User: The target is acyl-acyl carrier protein thioesterase ATL3, chloroplastic-like, from Salvia: MLNNSSTHISTQTAPLSFPAVPRRHAEQPPPLVRSCQRLPLRPMRSSASLAVNNRLTGGGKGMSWFYELEQEVREYELNQFGLVNHATYSNLCEYGTYKLLDKIGFDAYIKLAVSEVAIKYISPLKRKDKYVLKLRLYDYSTTRFFFEDQVLRLPDHKPVIWGTATLVLLDEKLRPSRLTPFMVSQFNKFLQTHTNN

The starting nanobody binder, numbered sequentially along its chain, is: QVQLVESGGGSVQPGESLRLSCQASGRTSGITGMAWYRQAPGKQRELVARISEGGNTKYGDSAWGRFTISRDNTRNTVYLQMTSLNVEDTAVYYCNGVVRRFSFFPRINEYWGRGTQVTVSS

Co-folded model of the target and the binder:
Amino acid sequence: MLNNSSTHISTQTAPLSFPAVPRRHAEQPPPLVRSCQRLPLRPMRSSASLAVNNRLTGGGKGMSWFYELEQEVREYELNQFGLVNHATYSNLCEYGTYKLLDKIGFDAYIKLAVSEVAIKYISPLKRKDKYVLKLRLYDYSTTRFFFEDQVLRLPDHKPVIWGTATLVLLDEKLRPSRLTPFMVSQFNKFLQTHTNN
Amino acid sequence: QVQLVESGGGSVQPGESLRLSCQASGRTSGITGMAWYRQAPGKQRELVARISEGGNTKYGDSAWGRFTISRDNTRNTVYLQMTSLNVEDTAVYYCNGVVRRFSFFPRINEYWGRGTQVTVSS
């Protein structure tokens, strides 16, 4: 029997156009006992002012600027509505975190666990959108790193997400580990490079 | 997938030098760290050295001061320069790579080479 390898080629079908679909989830809190179906949607506010004016002040030990990565939305990042899945933003922030830590001079094999993540979803990204991922390590403690993250659509810099993350440094046995004096020294050197510019 | 291929192993006399190479191929974008491990007969595998995409290094205790890891990002190749070799350095040396992709699945994927034998004997 001839092996028909042409039947093994997965042809990606173009996503169907979605009609305007009202938001509906059974996981929402019980709906209000109202029959009105014309509640006005709250317009999303630009969070450019939130990103700019909402300084996280960690005690002066961290970055006052953002490390930036420009990216474009990829097909596999889209949900069934042609929008970037909300979980994807956490993954993008995680990737950017490792890139930033490498730039600071930390070990490529650094082990981290997420302790907390808070993300405000302001506006969506869609197919082929370009965006910038912005991250800063704004503070640290004995065992923790504190990050502020933003995603802005390009070229208009429309806010997409704003968030924070707390990461715990781990040892080889995956237990919380203290930041070493060497790590602190590397971060201070990194900060001075940008301060002297 | 990522494939790692070691080369440069062989037999040398005590006090001599040897340079190992490991070349990565396949989907090499997203390799953020590369490393050398070794395993002597009857012993556990141990870290020799590791290096980040940006050139940050860390050395295992047995390699400190004698071995140097370096990386050529244009060739996706990592090197281990070993000097002042002694009999205790006899082992299979393994290349390791860590991939972190800018994607929906940001898992740390580890890849191993098949190893290259280094033998130090009179």
């Amino acid at each position: 029997m001839l092996n028909n390898s042409s039947t093994h080629i997965s042809t990606q079908t173009a996503p169907l156009s979605f009609p305007a679909v009202p938001r509906r989830h059974a996981e929402q809190p019980p709906p209000l006992v109202r029959s009105c179906q014309r509640l006005p949607l709250r317009p999303m506010r630009s969070s450019a002012s939130l990103a700019v004016n909402n300084r996280l002040t960690g005690g002066g030990k961290g970055m006052s600027w953002f490390y930036e990565l420009e990216q474009e939305v990829r097909e596999y990042e889209l949900n069934q509505f042609g929008l970037v899945n909300h979980a994807t933003y956490s993954n993008l922030c995680e990737y950017g975190t490792y890139k930033l830590l490498d730039k600071i001079g930390f070990d490529a094999y650094i082990k981290l666990a997420v302790s907390e993540v808070a993300i405000k979803y302001i506006s969506p990204l869609k197919r082929k959108d370009k965006y910038v991922l912005k991250l800063r390590l704004y503070d640290y403690s004995t065992t923790r790193f504190f990050f502020e993250d933003q995603v802005l659509r390009l070229p208009d810099h429309k806010p997409v997400i704003w968030g924070t993350a707390t990461l715990v440094l781990l040892d080889e046995k995956l237990r919380p580990s203290r930041l070493t004096p060497f790590m602190v020294s590397q971060f201070n050197k990194f900060l001075q490079t940008h301060t002297n510019n | 997938q990522v494939q790692l291929v070691e080369s440069g192993g062989g037999s040398v006399q005590p006090g001599e030098s040897l340079r190992l190479s490991c070349q990565a191929s396949g989907r090499t974008s997203g390799i953020t760290g590369m490393a050398w491990y070794r395993q002597a007969p009857g012993k556990q595998r141990e870290l020799v050295a590791r290096i980040s995409e940006g050139g940050n290094t860390k050395y295992g205790d047995s390699a400190w001061g004698r071995f140097t890891i370096s990386r050529d990002n244009t060739r996706n190749t990592v090197y281990l320069q070993m000097t002042s070799l002694n009999v205790e350095d006899t082992a299979v040396y393994y290349c390791n790579g860590v991939v972190r992709r800018f994607s929906f699945f940001p898992r740390i994927n580890e890849y191993w080479g098949r190893g290259t034998q280094v033998t130090v004997s009179s």

Advisor: All structures and binding effects here are computed rather than measured.

User: With binder swaps Ser52 to Gly and Asn96 to His, would the nanobody hold the target more firmly?

Advisor: No, less firmly, by prediction. In CDR2, Ser52 hydrogen-bonds to target Asp102 and rests against target Ala108, while glycine hardly reaches either. In CDR3, His96 keeps the asparagine's hydrogen bond to target Tyr109. The binder shifts, and its Asn56 also loses a bond to Asp102. Weaker bonding around that aspartate may be the cause, though the swaps are not separated.

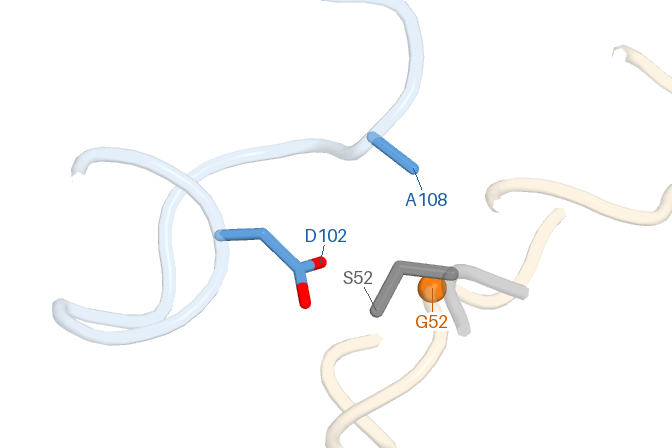
Ser52 to Gly is shown with target Asp102 and Ala108, with the old side chain gray, the new one orange and target residues blue. These views use one predicted model apiece and draw its polar contacts as dashes; the text goes by what most predictions agree on, which may be fewer bonds.

User: Briefly: Arg50 to His plus Arg101 to Asn, and binding?

Advisor: The pair greatly impairs predicted binding. Binder Arg50 forms a salt bridge with target Asp107 and lies against target Tyr109, whereas binder Arg101 has no stable contact. The candidate cannot be placed reliably, plausibly because the shorter, mostly neutral histidine cannot maintain that bridge.

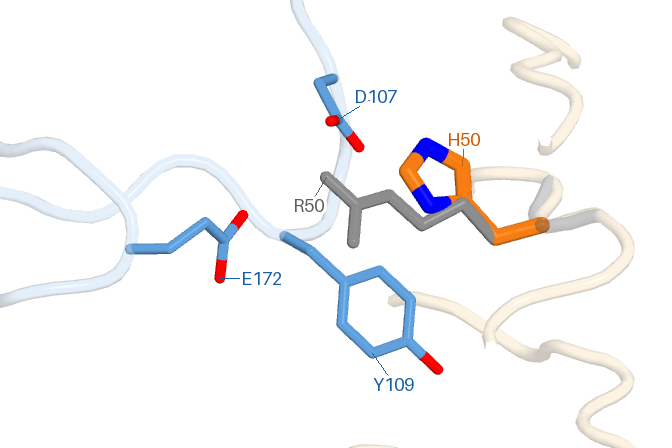
Arg50 to His is overlaid on the parent's pose beside target Asp107, Tyr109 and Glu172.

User: Compared with the parent sequence, does the Ser52 to Glu version have improved binding?

Advisor: No, predicted binding declines sharply, and no dependable binding position emerges. Glutamate replaces a small hydrogen-bond donor beside target Asp102 with a longer, negative side chain, so repulsion and crowding are likely.

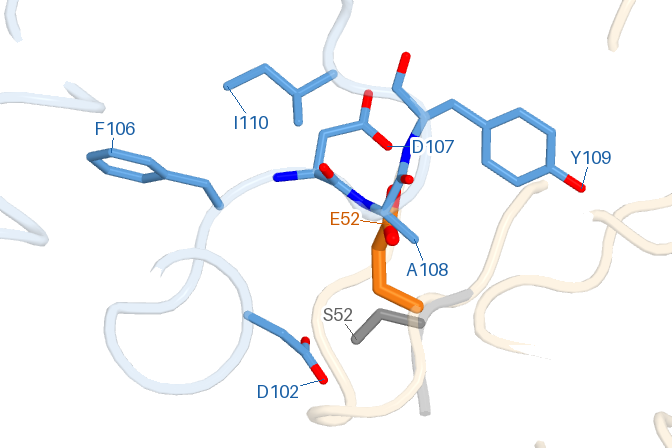
Ser52 to Glu is overlaid on the parent's pose near target Asp102, Asp107 and Ala108.

User: Is binding preserved with Gly54 to Ser, Val98 to Leu and Arg100 to Tyr?

Advisor: Preserved and improved, the predictions say, so this becomes the parent sequence. Binder Ser54 keeps glycine's backbone hydrogen bond to target Asp102 and adds one through its hydroxyl. Binder Leu98, like valine, sits against target Tyr109. As the pose shifts, binder Tyr100 gives up arginine's hydrogen bonds to target Tyr98 and Ala108, but packs against target Tyr95 as well as Tyr98. Both the extra bond and the aromatic packing may help, but no swap can be credited alone.

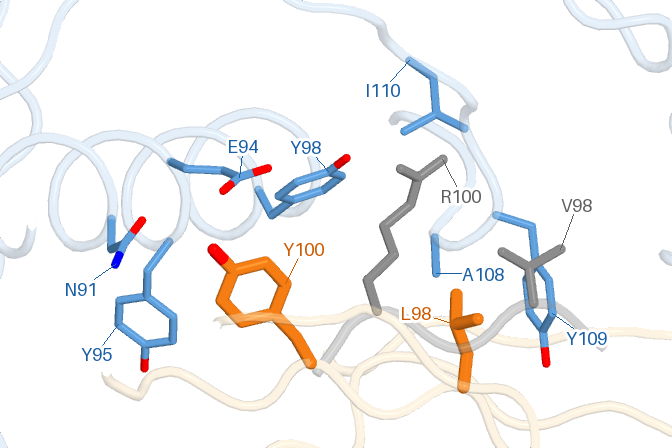
Arg100 to Tyr and Val98 to Leu appear with target Tyr95, Tyr98 and Tyr109.

User: Would Phe104 to Ser with Arg107 to Leu give a firmer hold?

Advisor: Yes, the modelled hold is firmer, and both CDR3 swaps join the parent sequence. Position 104 loses its backbone hydrogen bond to target Asn91, while Leu107 packs against that residue where arginine had no lasting contact. The binder shifts, its Pro106 leaves Asn91, and its Gly33 gains a backbone hydrogen bond to target Tyr109. The gain may come from this overall reseating.

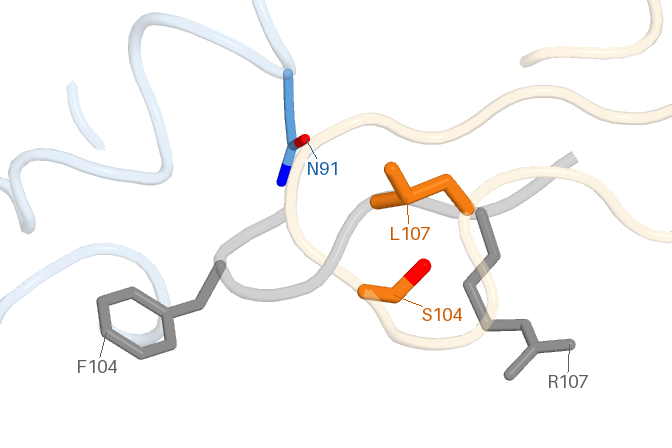
Phe104 to Ser and Arg107 to Leu appear near target Asn91, with the old binder overlaid on the new pose.

User: In short, what do Asn56 to Asp and Glu110 to Leu do to binding?

Advisor: They severely impair it in the prediction, leaving no trustworthy pose. Binder Asn56 hydrogen-bonds to the side chain of target Asp102 and the backbone of target Asp102 and Phe106, while binder Glu110 only grazes target Tyr109. Aspartate lacks the amide's hydrogen-bond donor and brings negative charge to an acidic patch, making it the likelier culprit.

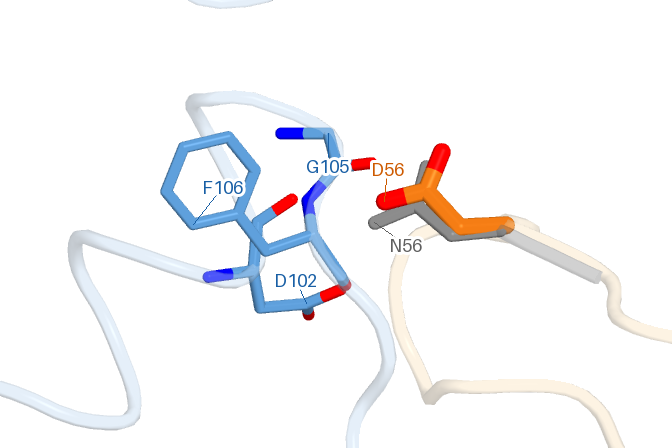
Asn56 to Asp is overlaid on the parent's pose beside target Asp102, Gly105 and Phe106.

User: Against the parent sequence, is binding improved by Thr32 to Asn, Arg50 to Phe and Ser103 to Met?

Advisor: No, computed binding falls steeply, with no reliable placement. In the parent, Thr32 brushes target Ala108, Ser103 rests on target Tyr76, and Arg50 forms salt bridges with target Asp107 and Glu172. Phenylalanine cannot supply that charge. Both candidates lacking Arg50 fare badly, suggesting it matters, although neither changes it alone.

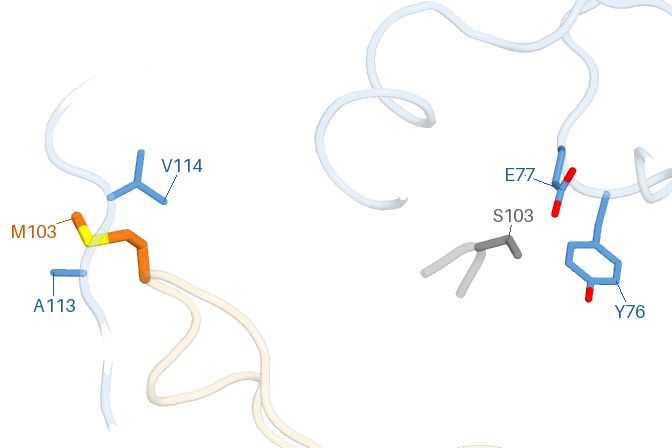
Ser103 to Met is overlaid on the parent's pose near target Tyr76 and Glu77.

User: Is binding preserved in the candidate with Leu98 to Thr, Phe102 to Met and Glu110 to Ile?

Advisor: No, it is predicted to be reduced. Binder Phe102 spans target Glu77, Thr88, Asn91, Leu92 and Tyr95, whereas methionine retains only Asn91. Binder Thr98 still meets target Tyr109, but Ile110 loses glutamate's faint contact there. In the shifted pose, binder Arg50 also loses its bridge to target Glu172 and its packing against target Asp107. Losing the ring's broad coverage is one plausible cause.

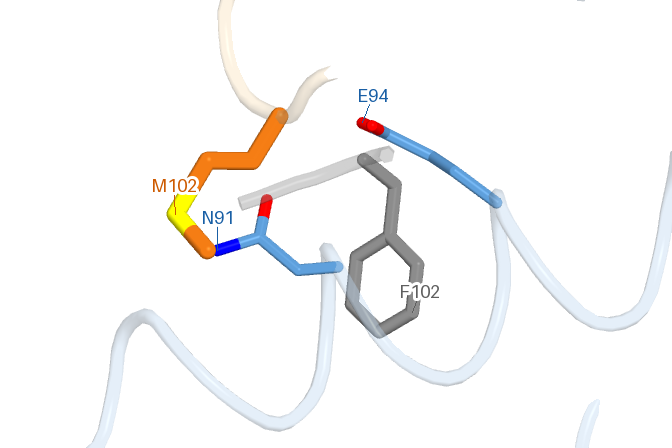
Phe102 to Met appears with target Asn91 and Glu94, with the old binder overlaid on the new pose.

User: With Asn56 to His, would the binder hold on more firmly?

Advisor: No, less firmly, as modelled. The binder shifts, and histidine keeps the bond to target Asp102's backbone and the contact with target Gly105. It loses the bond to Asp102's side chain and both contacts with target Phe106. A compact amide seems to fit here better than a ring.

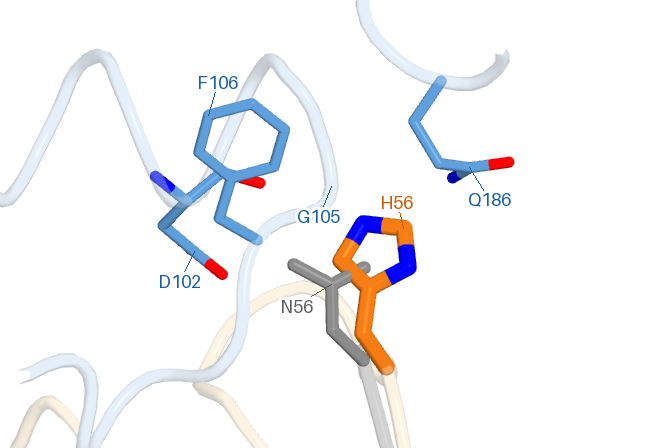
Asn56 to His is shown with target Asp102, Gly105 and Phe106.

User: Briefly: Thr32 to Ser and binding?

Advisor: It improves predicted binding and enters the parent sequence. Either residue at this CDR1 position only skims target Ala108, so direct contacts don't explain the gain. The binder resettles: its Ala35 gains a backbone hydrogen bond to target Tyr109, and its Leu107 meets target Glu94 and Tyr95. Meanwhile, its Arg50 loses the bridge to target Glu172, and its Phe102 leaves target Asn91 and Leu92.

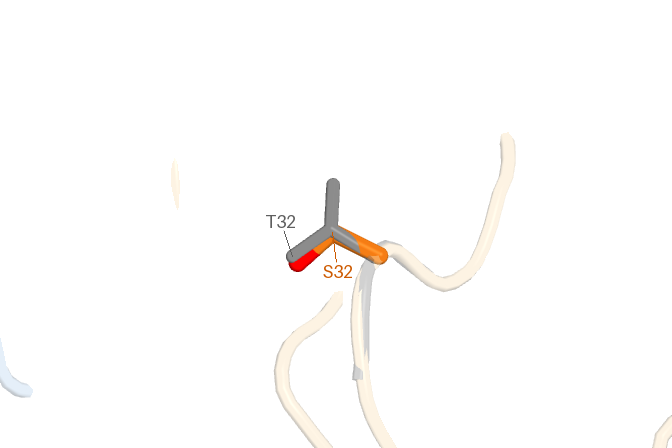
Thr32 to Ser is shown with the old binder overlaid on the new pose and no target residue close enough to draw.

User: Does the Tyr100 to Phe version bind better than the parent sequence?

Advisor: No, expected binding is on a par, and tyrosine stays. Both rings lie against target Tyr95 and Tyr98, suggesting that the hydroxyl adds little. Binder Ala35 loses its backbone bond to target Tyr109 without evident cost.

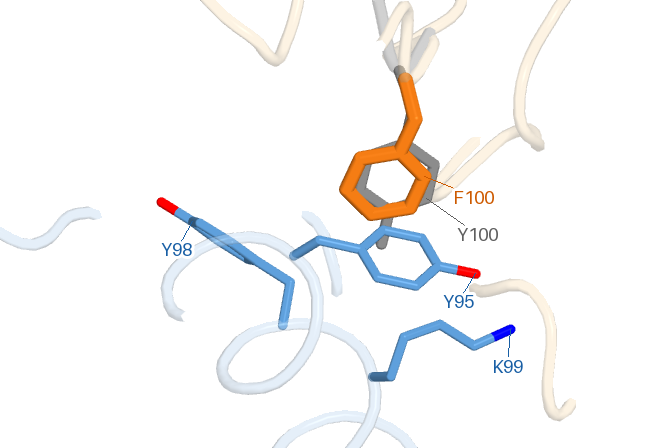
Tyr100 to Phe is shown with target Tyr95, Tyr98 and Lys99.

User: Is binding preserved with Leu98 to Met and Asn109 to Pro?

Advisor: No, predicted binding is greatly reduced. Binder Met98 keeps leucine's contact with target Tyr109, and binder position 109 has no consistent contact either way. Yet the pose changes: binder Phe102 trades target Arg74 and Tyr95 for Asn91, and binder Ser103 leaves target Tyr76. Proline's constrained backbone may reshape CDR3, though methionine could contribute.

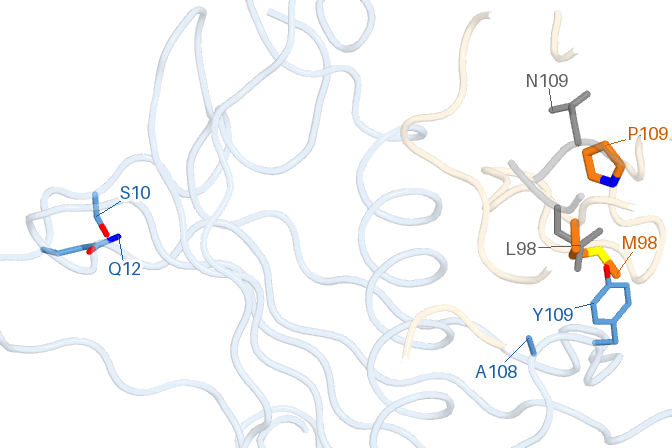
Leu98 to Met and Asn109 to Pro appear with target Ser10, Gln12, Ala108 and Tyr109.

User: Would Gly97 to Asn tighten the binder's hold?

Advisor: No, the computed hold is weaker. Both residues make only glancing contact with target Tyr109, but the binder moves. Its Ile31 gains packing against target Tyr95, Tyr98 and Lys99, while its Glu53 loses a salt bridge to Lys99, its Ala35 loses the bond to Tyr109, and its Phe102 leaves target Arg74. Glycine's small size may help CDR3 sit favorably.

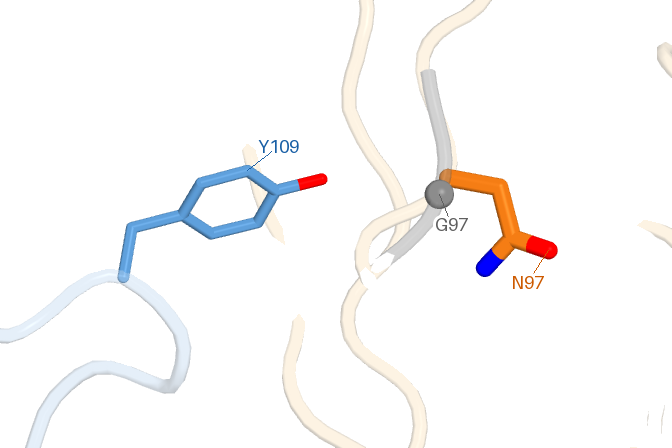
Gly97 to Asn is shown beside target Tyr109.

User: In brief, how does Pro106 to Asn affect binding?

Advisor: It has essentially no predicted effect, and proline stays. Neither residue engages the target consistently, which may explain this CDR3 position's tolerance.

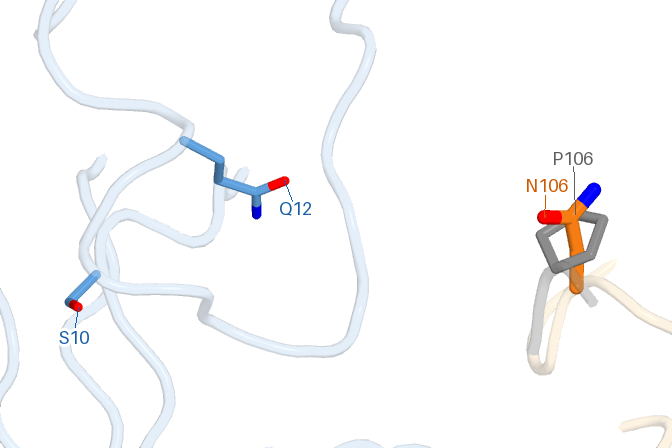
Pro106 to Asn is shown with target Ser10 and Gln12.

User: Compared with the parent sequence, do Ser32 to Tyr and Gly97 to Lys improve binding?

Advisor: No, modelled binding declines sharply. Binder Tyr32 loses serine's light touch on target Ala108, and binder Lys97, like glycine, scarcely meets target Tyr109. The binder shifts, losing its Ala35 bond to Tyr109, its Phe102 contact with target Arg74 and its Leu107 contact with target Tyr95. Added bulk at either position may displace the loops.

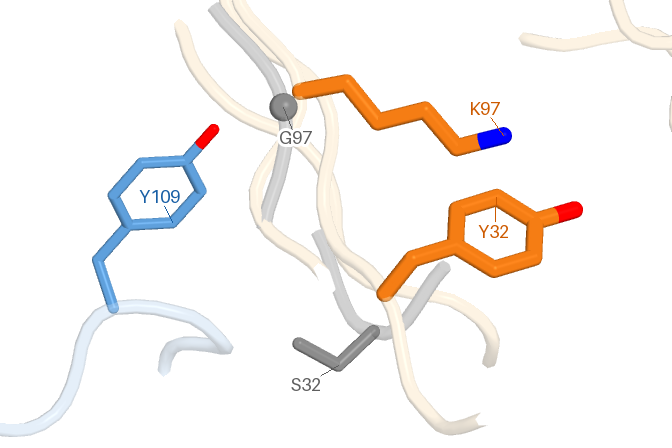
Ser32 to Tyr and Gly97 to Lys appear with target Tyr109.

User: Which design is best overall?

Advisor: It carries Thr32 to Ser, Gly54 to Ser, Val98 to Leu, Arg100 to Tyr, Phe104 to Ser and Arg107 to Leu. It has a confidently modelled interface and is predicted to bind far better than the starting nanobody.

Its sequence is: QVQLVESGGGSVQPGESLRLSCQASGRTSGISGMAWYRQAPGKQRELVARISESGNTKYGDSAWGRFTISRDNTRNTVYLQMTSLNVEDTAVYYCNGLVYRFSSFPLINEYWGRGTQVTVSS

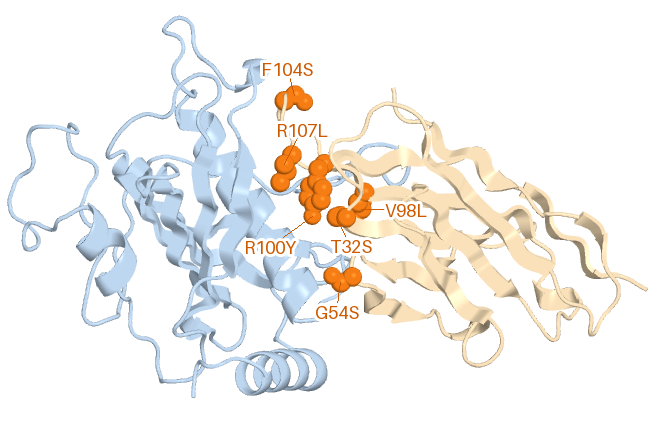
The whole final complex shows the target in pale blue and the binder in pale orange, with side chains that differ from the start as orange spheres.

User: What does this target want from a binder?

Advisor: The predictions favor a CDR2 that complements the target's charges. That means compact, neutral hydrogen-bond donors at binder Ser52, Ser54 and Asn56 around target Asp102, positive binder Arg50 against target Asp107, and negative binder Glu53 against target Lys99.

They also favor covering the target's tyrosines. Binder Ala35, Asn96 and Leu98 surround target Tyr109 with hydrogen bonds and nonpolar packing. Either tyrosine or phenylalanine at binder position 100 suits target Tyr95 and Tyr98. The ring of binder Phe102 meets target Arg74, Tyr76 and Tyr95, and nonpolar binder Leu107 lies against target Glu94 and Tyr95.

They argue against acids at binder positions 52 and 56, replacing Arg50 or Phe102, bulk at 32 and 97, and proline at 109, although several of these cautions rest on combined swaps.